Mutations in a minibinder designed against a DUF1330 domain-containing protein

The target was a DUF1330 domain-containing protein from a Rhodospirillaceae bacterium.

Target sequence: MAVPSPPAAPVTRATRFGVMALSLPLLRWTSVGGSARKFRYGSPAEGHCMPAYLVTSVEVFDLPTFKAEYSSRGSAAVAQYGGRFLVEGGKPEPIEGDWLPKRMAIVEFESAKAARRFYDSPEYREARRHRRDIADFNMILVEPPDG

Starting binder sequence: MLTEEEKFKILDEVDEEKQKLIRQIKEGKITIEEIKEKLEELMSKYPNPPIEELREAEEALREKGESPAAILRKGFRIIFRFIRELR

A model of the two together, with the target as the first chain:
């Protein structure tokens, strides 16, 4: 019985700086497979219905503080601004190349504008203060090319 | 003596500088030497700043061919730890 694969997550090239240290225990995140949230896409006349994705590679240096101070604030801000986690804190498996990220998150938004509004929001700005010095974030915004 | 609230505010200001430098790297407007100068300048106002550690880390990453962004991120990791440890 063939099970359809989920779409491949976009892969970003990150610096190959060797992580000095931390064999952190894997966080167990409740990954709720999304209820069917339907985004309009493929509507050429409007163009505003294309989803956008914030793809994050993170290395955490102080996991207890990250969990206590950042995780809930970040997740709440994502939800408040209409984001949906497709991947939250997953441990990536290298398939090809020398990119070895420690932890990944992928958040889907209804549009690039919505993703930017989330990122610049007062709520996420507050969340960012709690991770600035205990984690190394690389975050990019990706849209499907159907524009 | 710095309070925890004062340290938290200092960490915010340092992070703003980090983000500015990252943008300059992306725009091709800053060299590795200018990054080094900025990091040392940021630390010049503190007692016993971690200058040697910053230089050693930068040299090690350059020998490995790491990008300016990787060098900057490592430098700021050292700086953040130093500020958390201020009295």
């Amino acid at each position: 019985m063939a099970v359809p694969s989920p779409p491949a997550a976009p892969v970003t090239r990150a610096t190959r700086f060797g992580v000095m240290a931390l064999s952190l225990p894997l966080l167990r995140w409740t990954s709720v497979g999304g209820s069917a949230r339907k985004f309009r896409y493929g509507s050429p006349a409007e163009g505003h219905c294309m989803p956008a994705y914030l793809v994050t590679s993170v290395e955490v240096f102080d996991l207890p503080t990250f969990k206590a101070e950042y995780s809930s604030r970040g997740s709440a801000a994502v939800a408040q601004y209409g984001g949906r986690f497709l991947v939250e804190g997953g441990k990536p498996e290298p398939i090809e190349g020398d990119w070895l990220p420690k932890r990944m998150a992928i958040v889907e938004f209804e549009s690039a504008k919505a993703a930017r509004r989330f990122y610049d929001s007062p709520e996420y700005r507050e969340a960012r203060r709690h991770r600035r010095d205990i984690a190394d974030f690389n975050m990019i915004l990706v849209e499907p090319p159907d524009g | 003596m710095l309070t925890e609230e004062e340290k938290f505010k200092i960490l915010d200001e340092v992070d703003e500088e980090k983000q500015k430098l990252i943008r300059q790297i992306k725009e091709g407007k800053i060299t590795i030497e200018e990054i080094k100068e900025k990091l040392e300048e940021l630390m010049s106002k503190y007692p016993n700043p971690p200058i040697e550690e910053l230089r050693e880390a930068e040299e090690a990453l350059r020998e490995k061919g790491e990008s300016p962004a990787a060098i900057l991120r490592k430098g700021f990791r050292i700086i953040f730890r130093f500020i958390r440890e201020l009295r």

All structures and binding effects described here were computed rather than measured, and would need confirming by experiment.

The first variant made two mutations in helix 4 of the starting binder, R77→Y and F80→K. R77 had rested against target F61, and F80 against target R132 and D133. The predicted verdict on the pair was greatly reduced binding. No reliable bound arrangement emerged, and the starting design remained the template. A lysine beside target R132 may have been repelled, but the effects of the two mutations could not be separated.

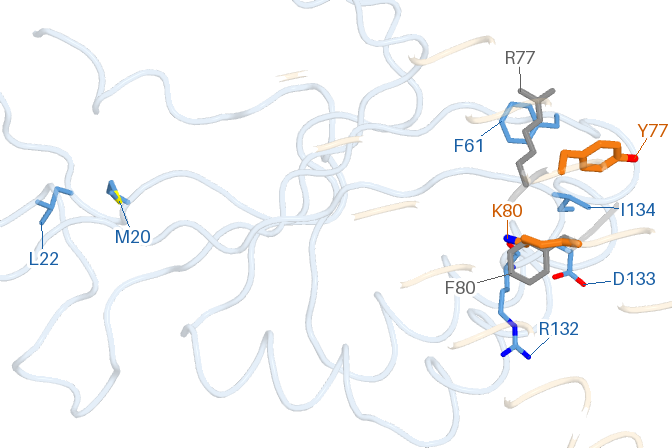
R77→Y and F80→K, with old side chains in gray, new ones in orange and target residues, including F61, R132, D133 and I134, in blue. In every panel, a dashed line is a polar contact in that particular model; only those that persist from model to model count as bonds in the text.

D15→E lengthened an acidic side chain in helix 1 that lay against target R132. The variant's predicted affinity for the target decreased, and the template was kept. The binder could not be placed with confidence, so there were no contacts to explain the cost of one extra methylene.

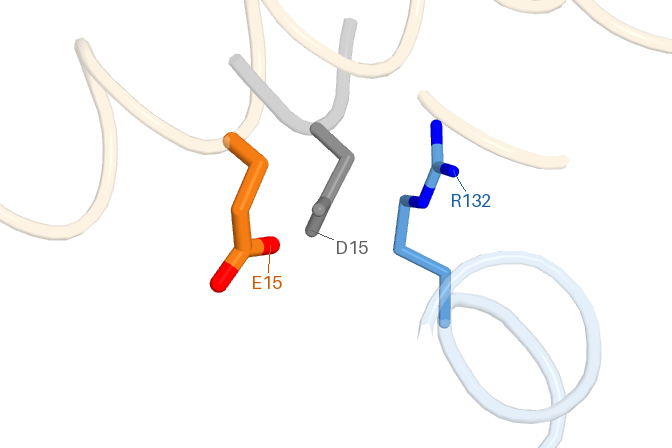
D15→E beside target R132.

F8→V put a small branched residue in helix 1, where the phenylalanine had touched target R129, H130 and R132 and made a backbone hydrogen bond to R132. The mutation left the design a stronger predicted binder, and it became the template. V8 touched only target R129, and the binder shifted its position. Binder D15 and E16 gained salt bridges to target R132 and R125 respectively, and binder R77 reached target D133, while binder L11 and D12 lost their close packing with target R132 and R129 respectively. Removing the bulky ring probably let the helix settle where its acids paired better with the arginines.

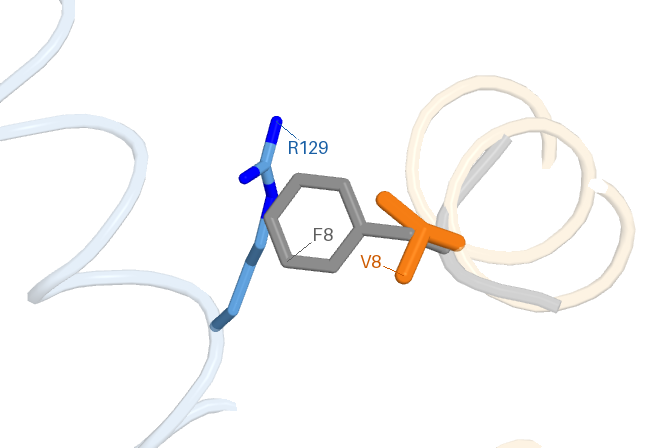
F8→V beside target R129, with the old binder overlaid on the new pose.

L11→S replaced a helix 1 leucine that by then only grazed target R132. This variant gave a large predicted affinity gain and was carried forward. S11 formed hydrogen bonds to target R132 through both backbone and side chain, although the salt bridge from binder E16 to target R125 was lost. A small polar residue seemed to suit the charged arginine much better than a poorly packed hydrophobic one.

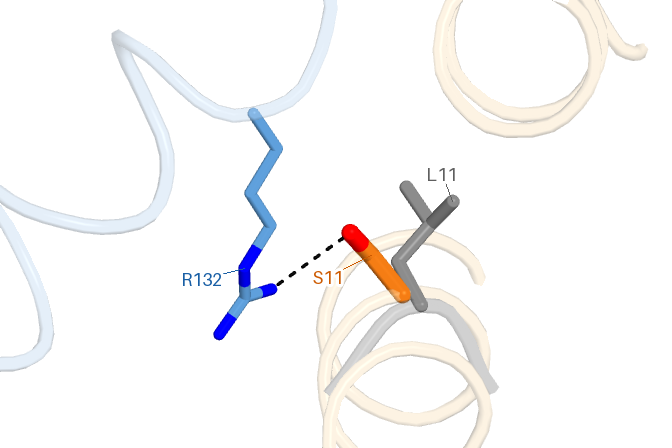
L11→S next to target R132.

F80→S removed the helix 4 ring that lay across target R132 and D133. The call for this mutation was that predicted binding went sharply down, and it was dropped. The modelling found no dependable complex. An aromatic ring can cover the flat and aliphatic parts of an arginine, and serine was probably too small to supply that surface.

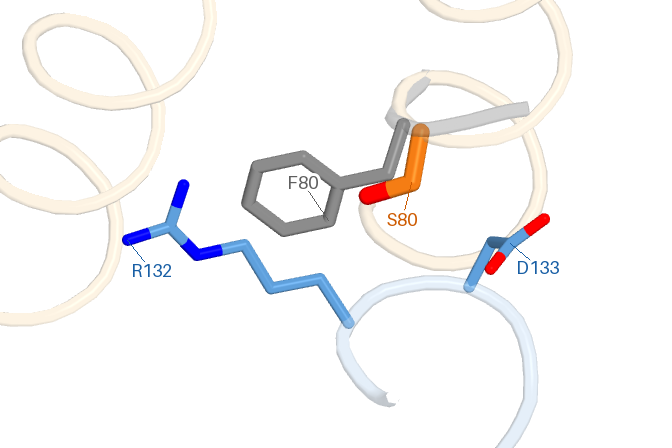
F80→S with target R132 and D133, the variant overlaid on the earlier pose.

D15→E was tried again, now on the template carrying V8 and S11, where D15 both touched target R132 and formed a salt bridge with it. The computed verdict was essentially unchanged binding, and the template stayed as it was. E15 kept both interactions, while binder R73 lost a hydrogen bond to the backbone of target F137. Either acid apparently could reach the arginine in this setting, so a mutation that had hurt the starting design was now tolerated.

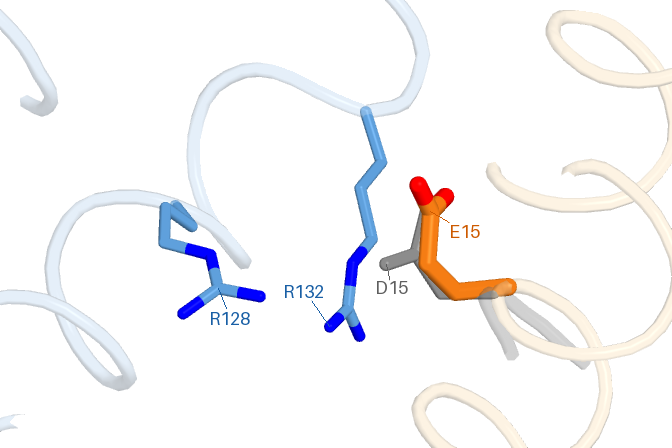
D15→E with target R128 and R132.

R73→Q changed a helix 4 arginine that sat against target D136 and hydrogen-bonded to target N138 and the backbone of F137. The variant's predicted affinity was roughly maintained, and the template kept R73. Q73 still touched target D136 but made neither hydrogen bond, and binder R77 gained contact with D136. Those bonds may have contributed little, or the new contact may have made up for them.

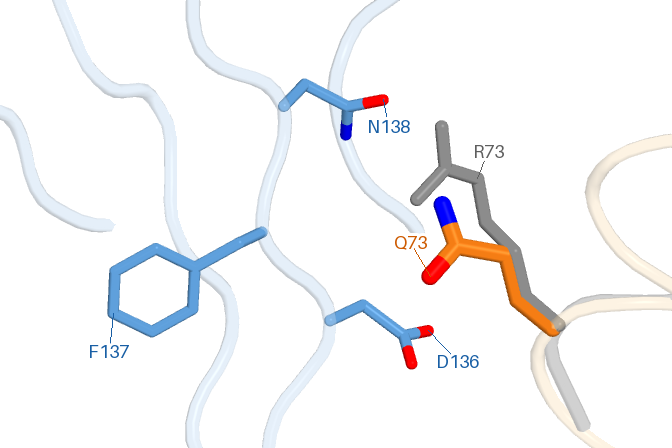
R73→Q with target D136, F137 and N138, the old binder overlaid on the new pose.

The next variant combined D15→E with I25→V, both in helix 1. D15 was paired with target R132, whereas I25 had no consistent contact with the target. Together the mutations left the design a stronger predicted binder, and both entered the template. E15 preserved the packing and salt bridge with target R132, and V25 made no lasting contact. Since D15→E alone had been neutral on the same template, the gain seemed to require V25, alone or together with E15, but the contacts did not show why.

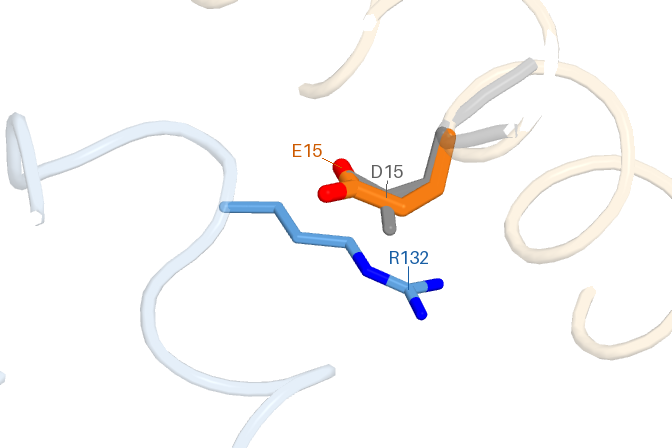
D15→E beside target R132, with the old binder overlaid on the new pose.

D12→S took the charge from a helix 1 aspartate that formed salt bridges with both target R129 and R132. This variant gave a large predicted affinity loss and was set aside. It had no well-defined position on the target. A neutral hydroxyl presumably could not stand in for a carboxylate that held two arginines at once.

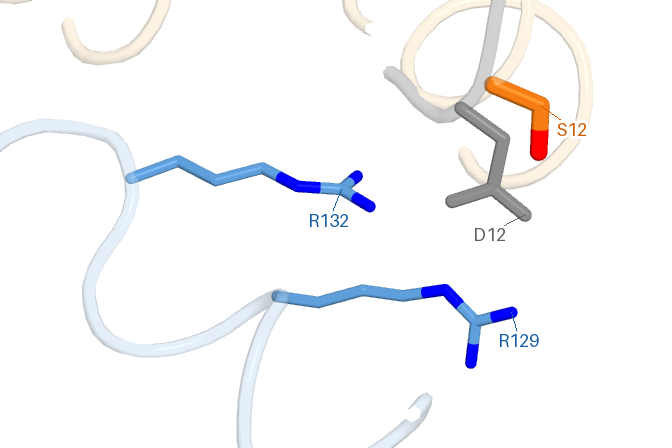
D12→S with target R129 and R132, the variant overlaid on the earlier pose.

D12→Q put a longer side chain ending in an amide at the same site between target R129 and R132. The call here was that modelled binding fell steeply, so D12 stayed. Again no convincing complex formed. Glutamine can make hydrogen bonds, which suggested that polarity alone was insufficient and that the site needed the charge, perhaps also the short reach, of aspartate.

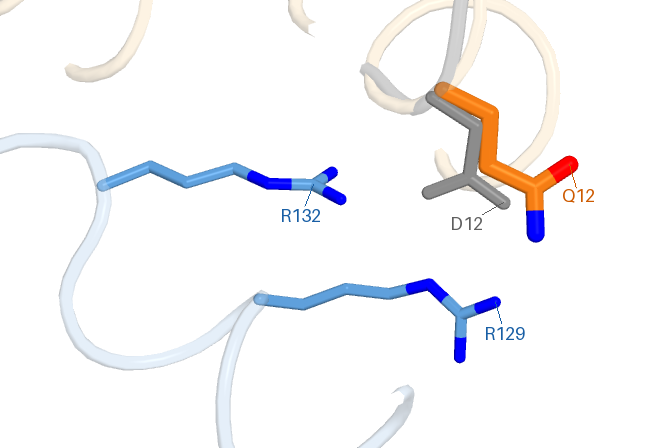
D12→Q near target R129 and R132, superposed on the earlier pose.

K26→Y placed an aromatic residue further along helix 1, where the lysine had no regular partner on the target. The predicted verdict was reduced binding, and the mutation was not kept. Y26 found no steady partner either, and binder R73 lost its hydrogen bond to the backbone of target F137. That bond had also disappeared in neutral variants, so its loss was a poor explanation.

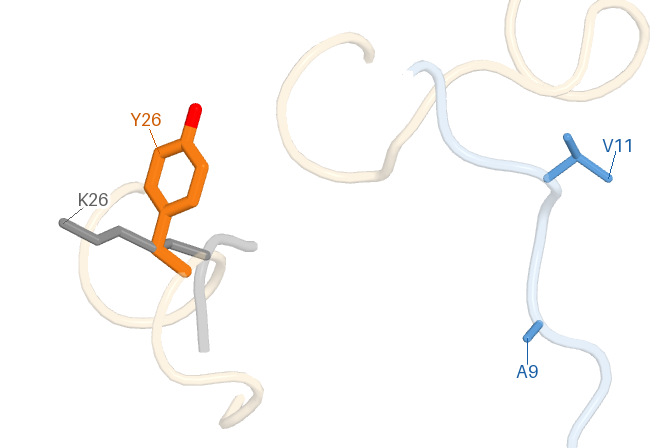
K26→Y with target A9 and V11.

E66→Q neutralized a binder loop residue that had no persistent target contact. The variant's computed affinity stayed about level, and the template was unchanged. The binder shifted on the target, but Q66 still did not engage it. The charge at this position appeared to matter little.

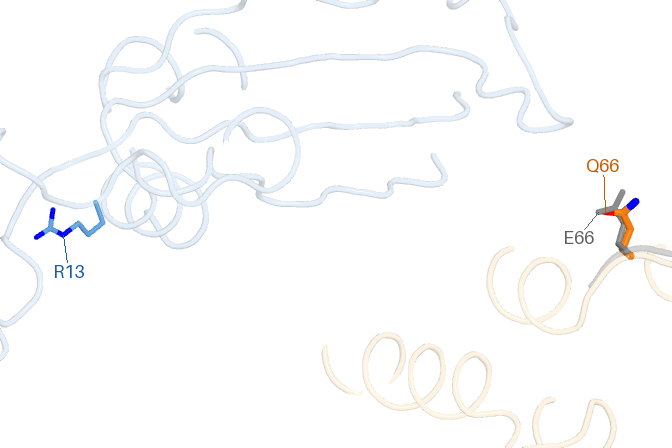
E66→Q with target R13.

V8→L slightly enlarged the helix 1 side chain resting on target R129. The mutation left the design a weaker predicted binder, and V8 was retained. L8 touched the same arginine, so the contacts offered no clear cause. Valine had now outperformed both leucine and phenylalanine, consistent with a site that preferred a compact side chain.

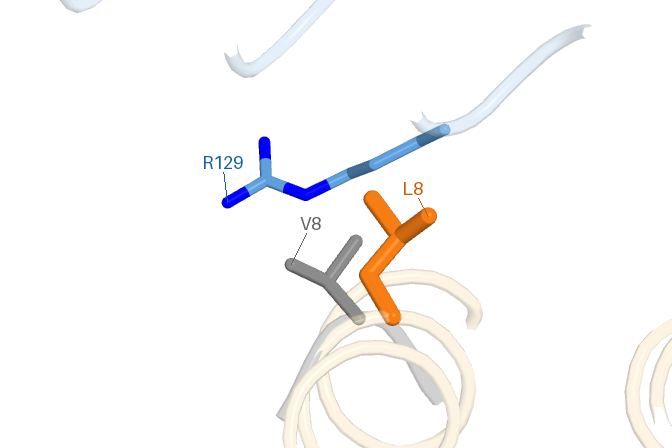
V8→L beside target R129.

D12→L exchanged the aspartate bridging target R129 and R132 for a hydrophobic residue of similar shape. The result was a large loss of predicted affinity, and the variant was discarded. No trustworthy placement was obtained. Leucine branches at the same carbon as aspartate but cannot form salt bridges, which again pointed to charge as the important feature.

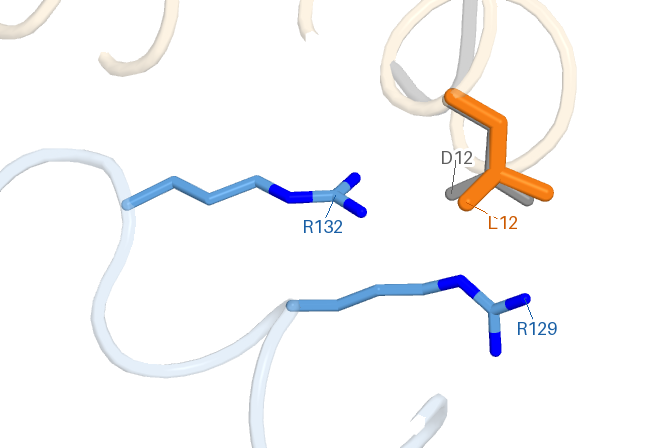
D12→L with target R129 and R132, the variant overlaid on the earlier pose.

E15→M substituted a flexible, uncharged side chain for the glutamate that lay along target R132 and paired with its charge. The call for E15→M was that predicted binding went down, and E15 stayed. M15 kept the packing without the salt bridge. Binder R73 traded its hydrogen bonds to target F137 and N138 for a salt bridge with D136, and binder R81 settled against target D133. These additions apparently did not repay the lost charge pair.

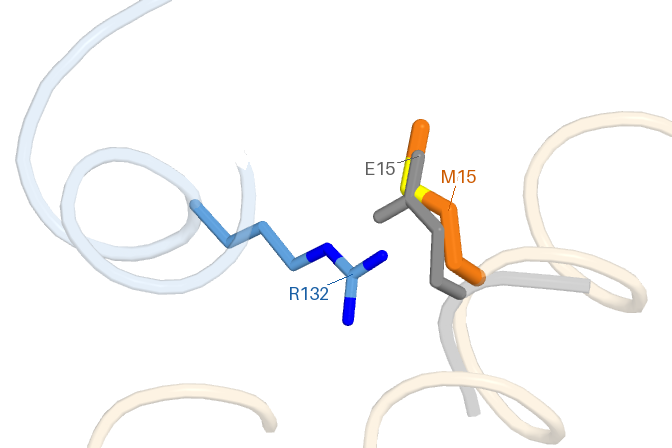
E15→M next to target R132.

D12→W and E66→I were made together, replacing the helix 1 partner of target R129 and R132 and a loop residue with no stable target contact. The computed verdict was severely reduced binding, and neither mutation was adopted. The complex could not be modelled reliably. Given the earlier variants at position 12, losing the aspartate was the likely cause, though E66→I was never tested alone.

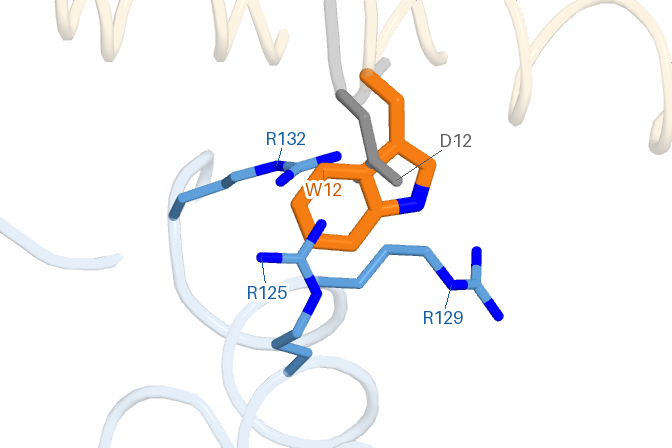
D12→W with target R125, R129 and R132.

E15→K reversed the charge of the helix 1 glutamate salt-bridged to target R132. The variant's predicted affinity decreased greatly, and the template was kept. No clear binding mode remained. Lysine was probably repelled by this arginine-rich part of the target, which fitted the order seen on this template: glutamate ahead of neutral methionine, and positive lysine far behind.

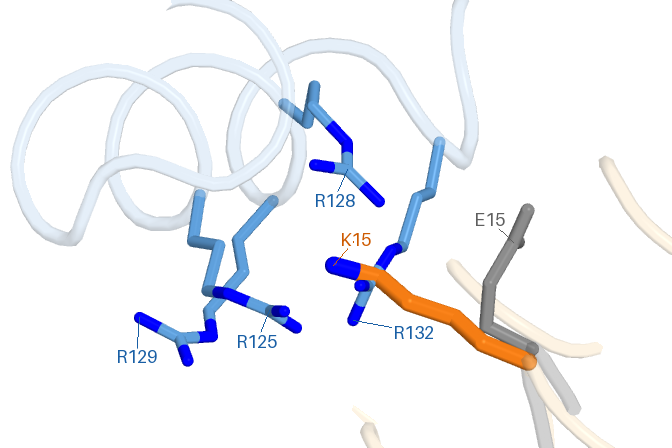
E15→K with target R125, R128, R129 and R132, superposed on the earlier pose.

D12→Q was then paired with R81→N. D12 had held target R129 and R132, while R81 in helix 4 only brushed target D133. The pair left the design a far weaker predicted binder and was not taken forward. The binder had no credible placement. D12→Q alone had done the same, so R81→N offered no evident rescue, and its own effect remained unknown.

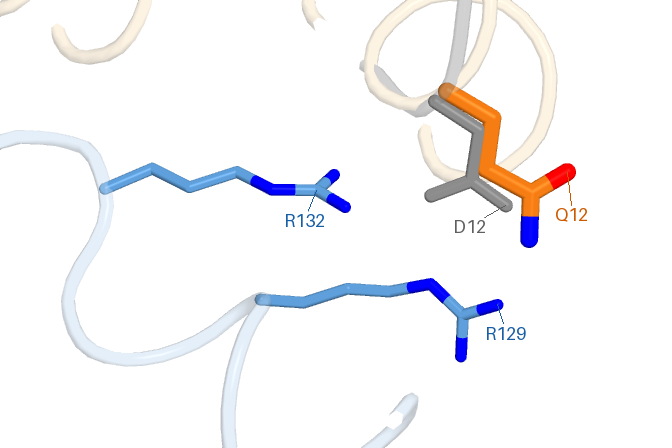
D12→Q with target R129 and R132, the variant overlaid on the earlier pose.

F80→Y added a hydroxyl to the helix 4 ring covering target R132 and D133. This variant gave a predicted affinity loss, and F80 was retained. Y80 touched the same two residues, but the binder moved on the target, possibly to accommodate the hydroxyl. The penalty was milder than with serine, suggesting that the ring supplied much of what this position needed.

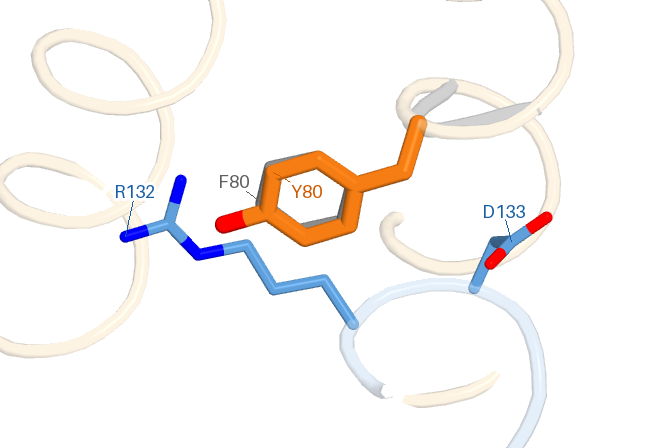
F80→Y beside target R132 and D133.

The best design overall carried F8→V, L11→S, D15→E and I25→V. It was predicted to bind far better than the starting design, and its interface was modelled with confidence.

Final binder sequence: MLTEEEKVKISDEVEEEKQKLIRQVKEGKITIEEIKEKLEELMSKYPNPPIEELREAEEALREKGESPAAILRKGFRIIFRFIRELR

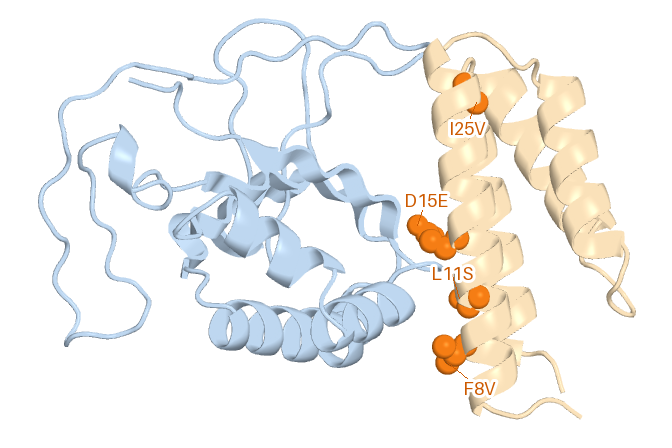
The final complex, with the target in pale blue, the binder in pale orange and the side chains that differ from the start as orange spheres.

Taken together, the predictions favored a binder that surrounded target R132 and its neighbor R129 with acidic and compact side chains from helix 1. Binder D12 bridged both arginines and tolerated none of the replacements tried, all of them uncharged. Position 15 did best with an acid, and aspartate and glutamate were about equal once V8 and S11 were present. Position 11 favored a small hydrogen-bonding serine against target R132, and position 8 a compact valine against target R129. V25 accompanied a gain that the contacts did not explain.

On binder helix 4, the predictions favored phenylalanine at position 80, over target R132 and D133. Binder arginines met the neighboring target loops and strand: R84 paired with target D133, R77 paired with target D136 while touching F61, D133 and I134, and R73 reached target D136, F137 and N138. Of these three, only R73 was mutated alone, and glutamine served about as well. The changes to avoid, by these predictions, were removing the negative charge at binder position 12 or 15, especially reversing it at 15, placing larger hydrophobic residues at 8 or 11, introducing tyrosine at 26, and removing or hydroxylating the ring at 80.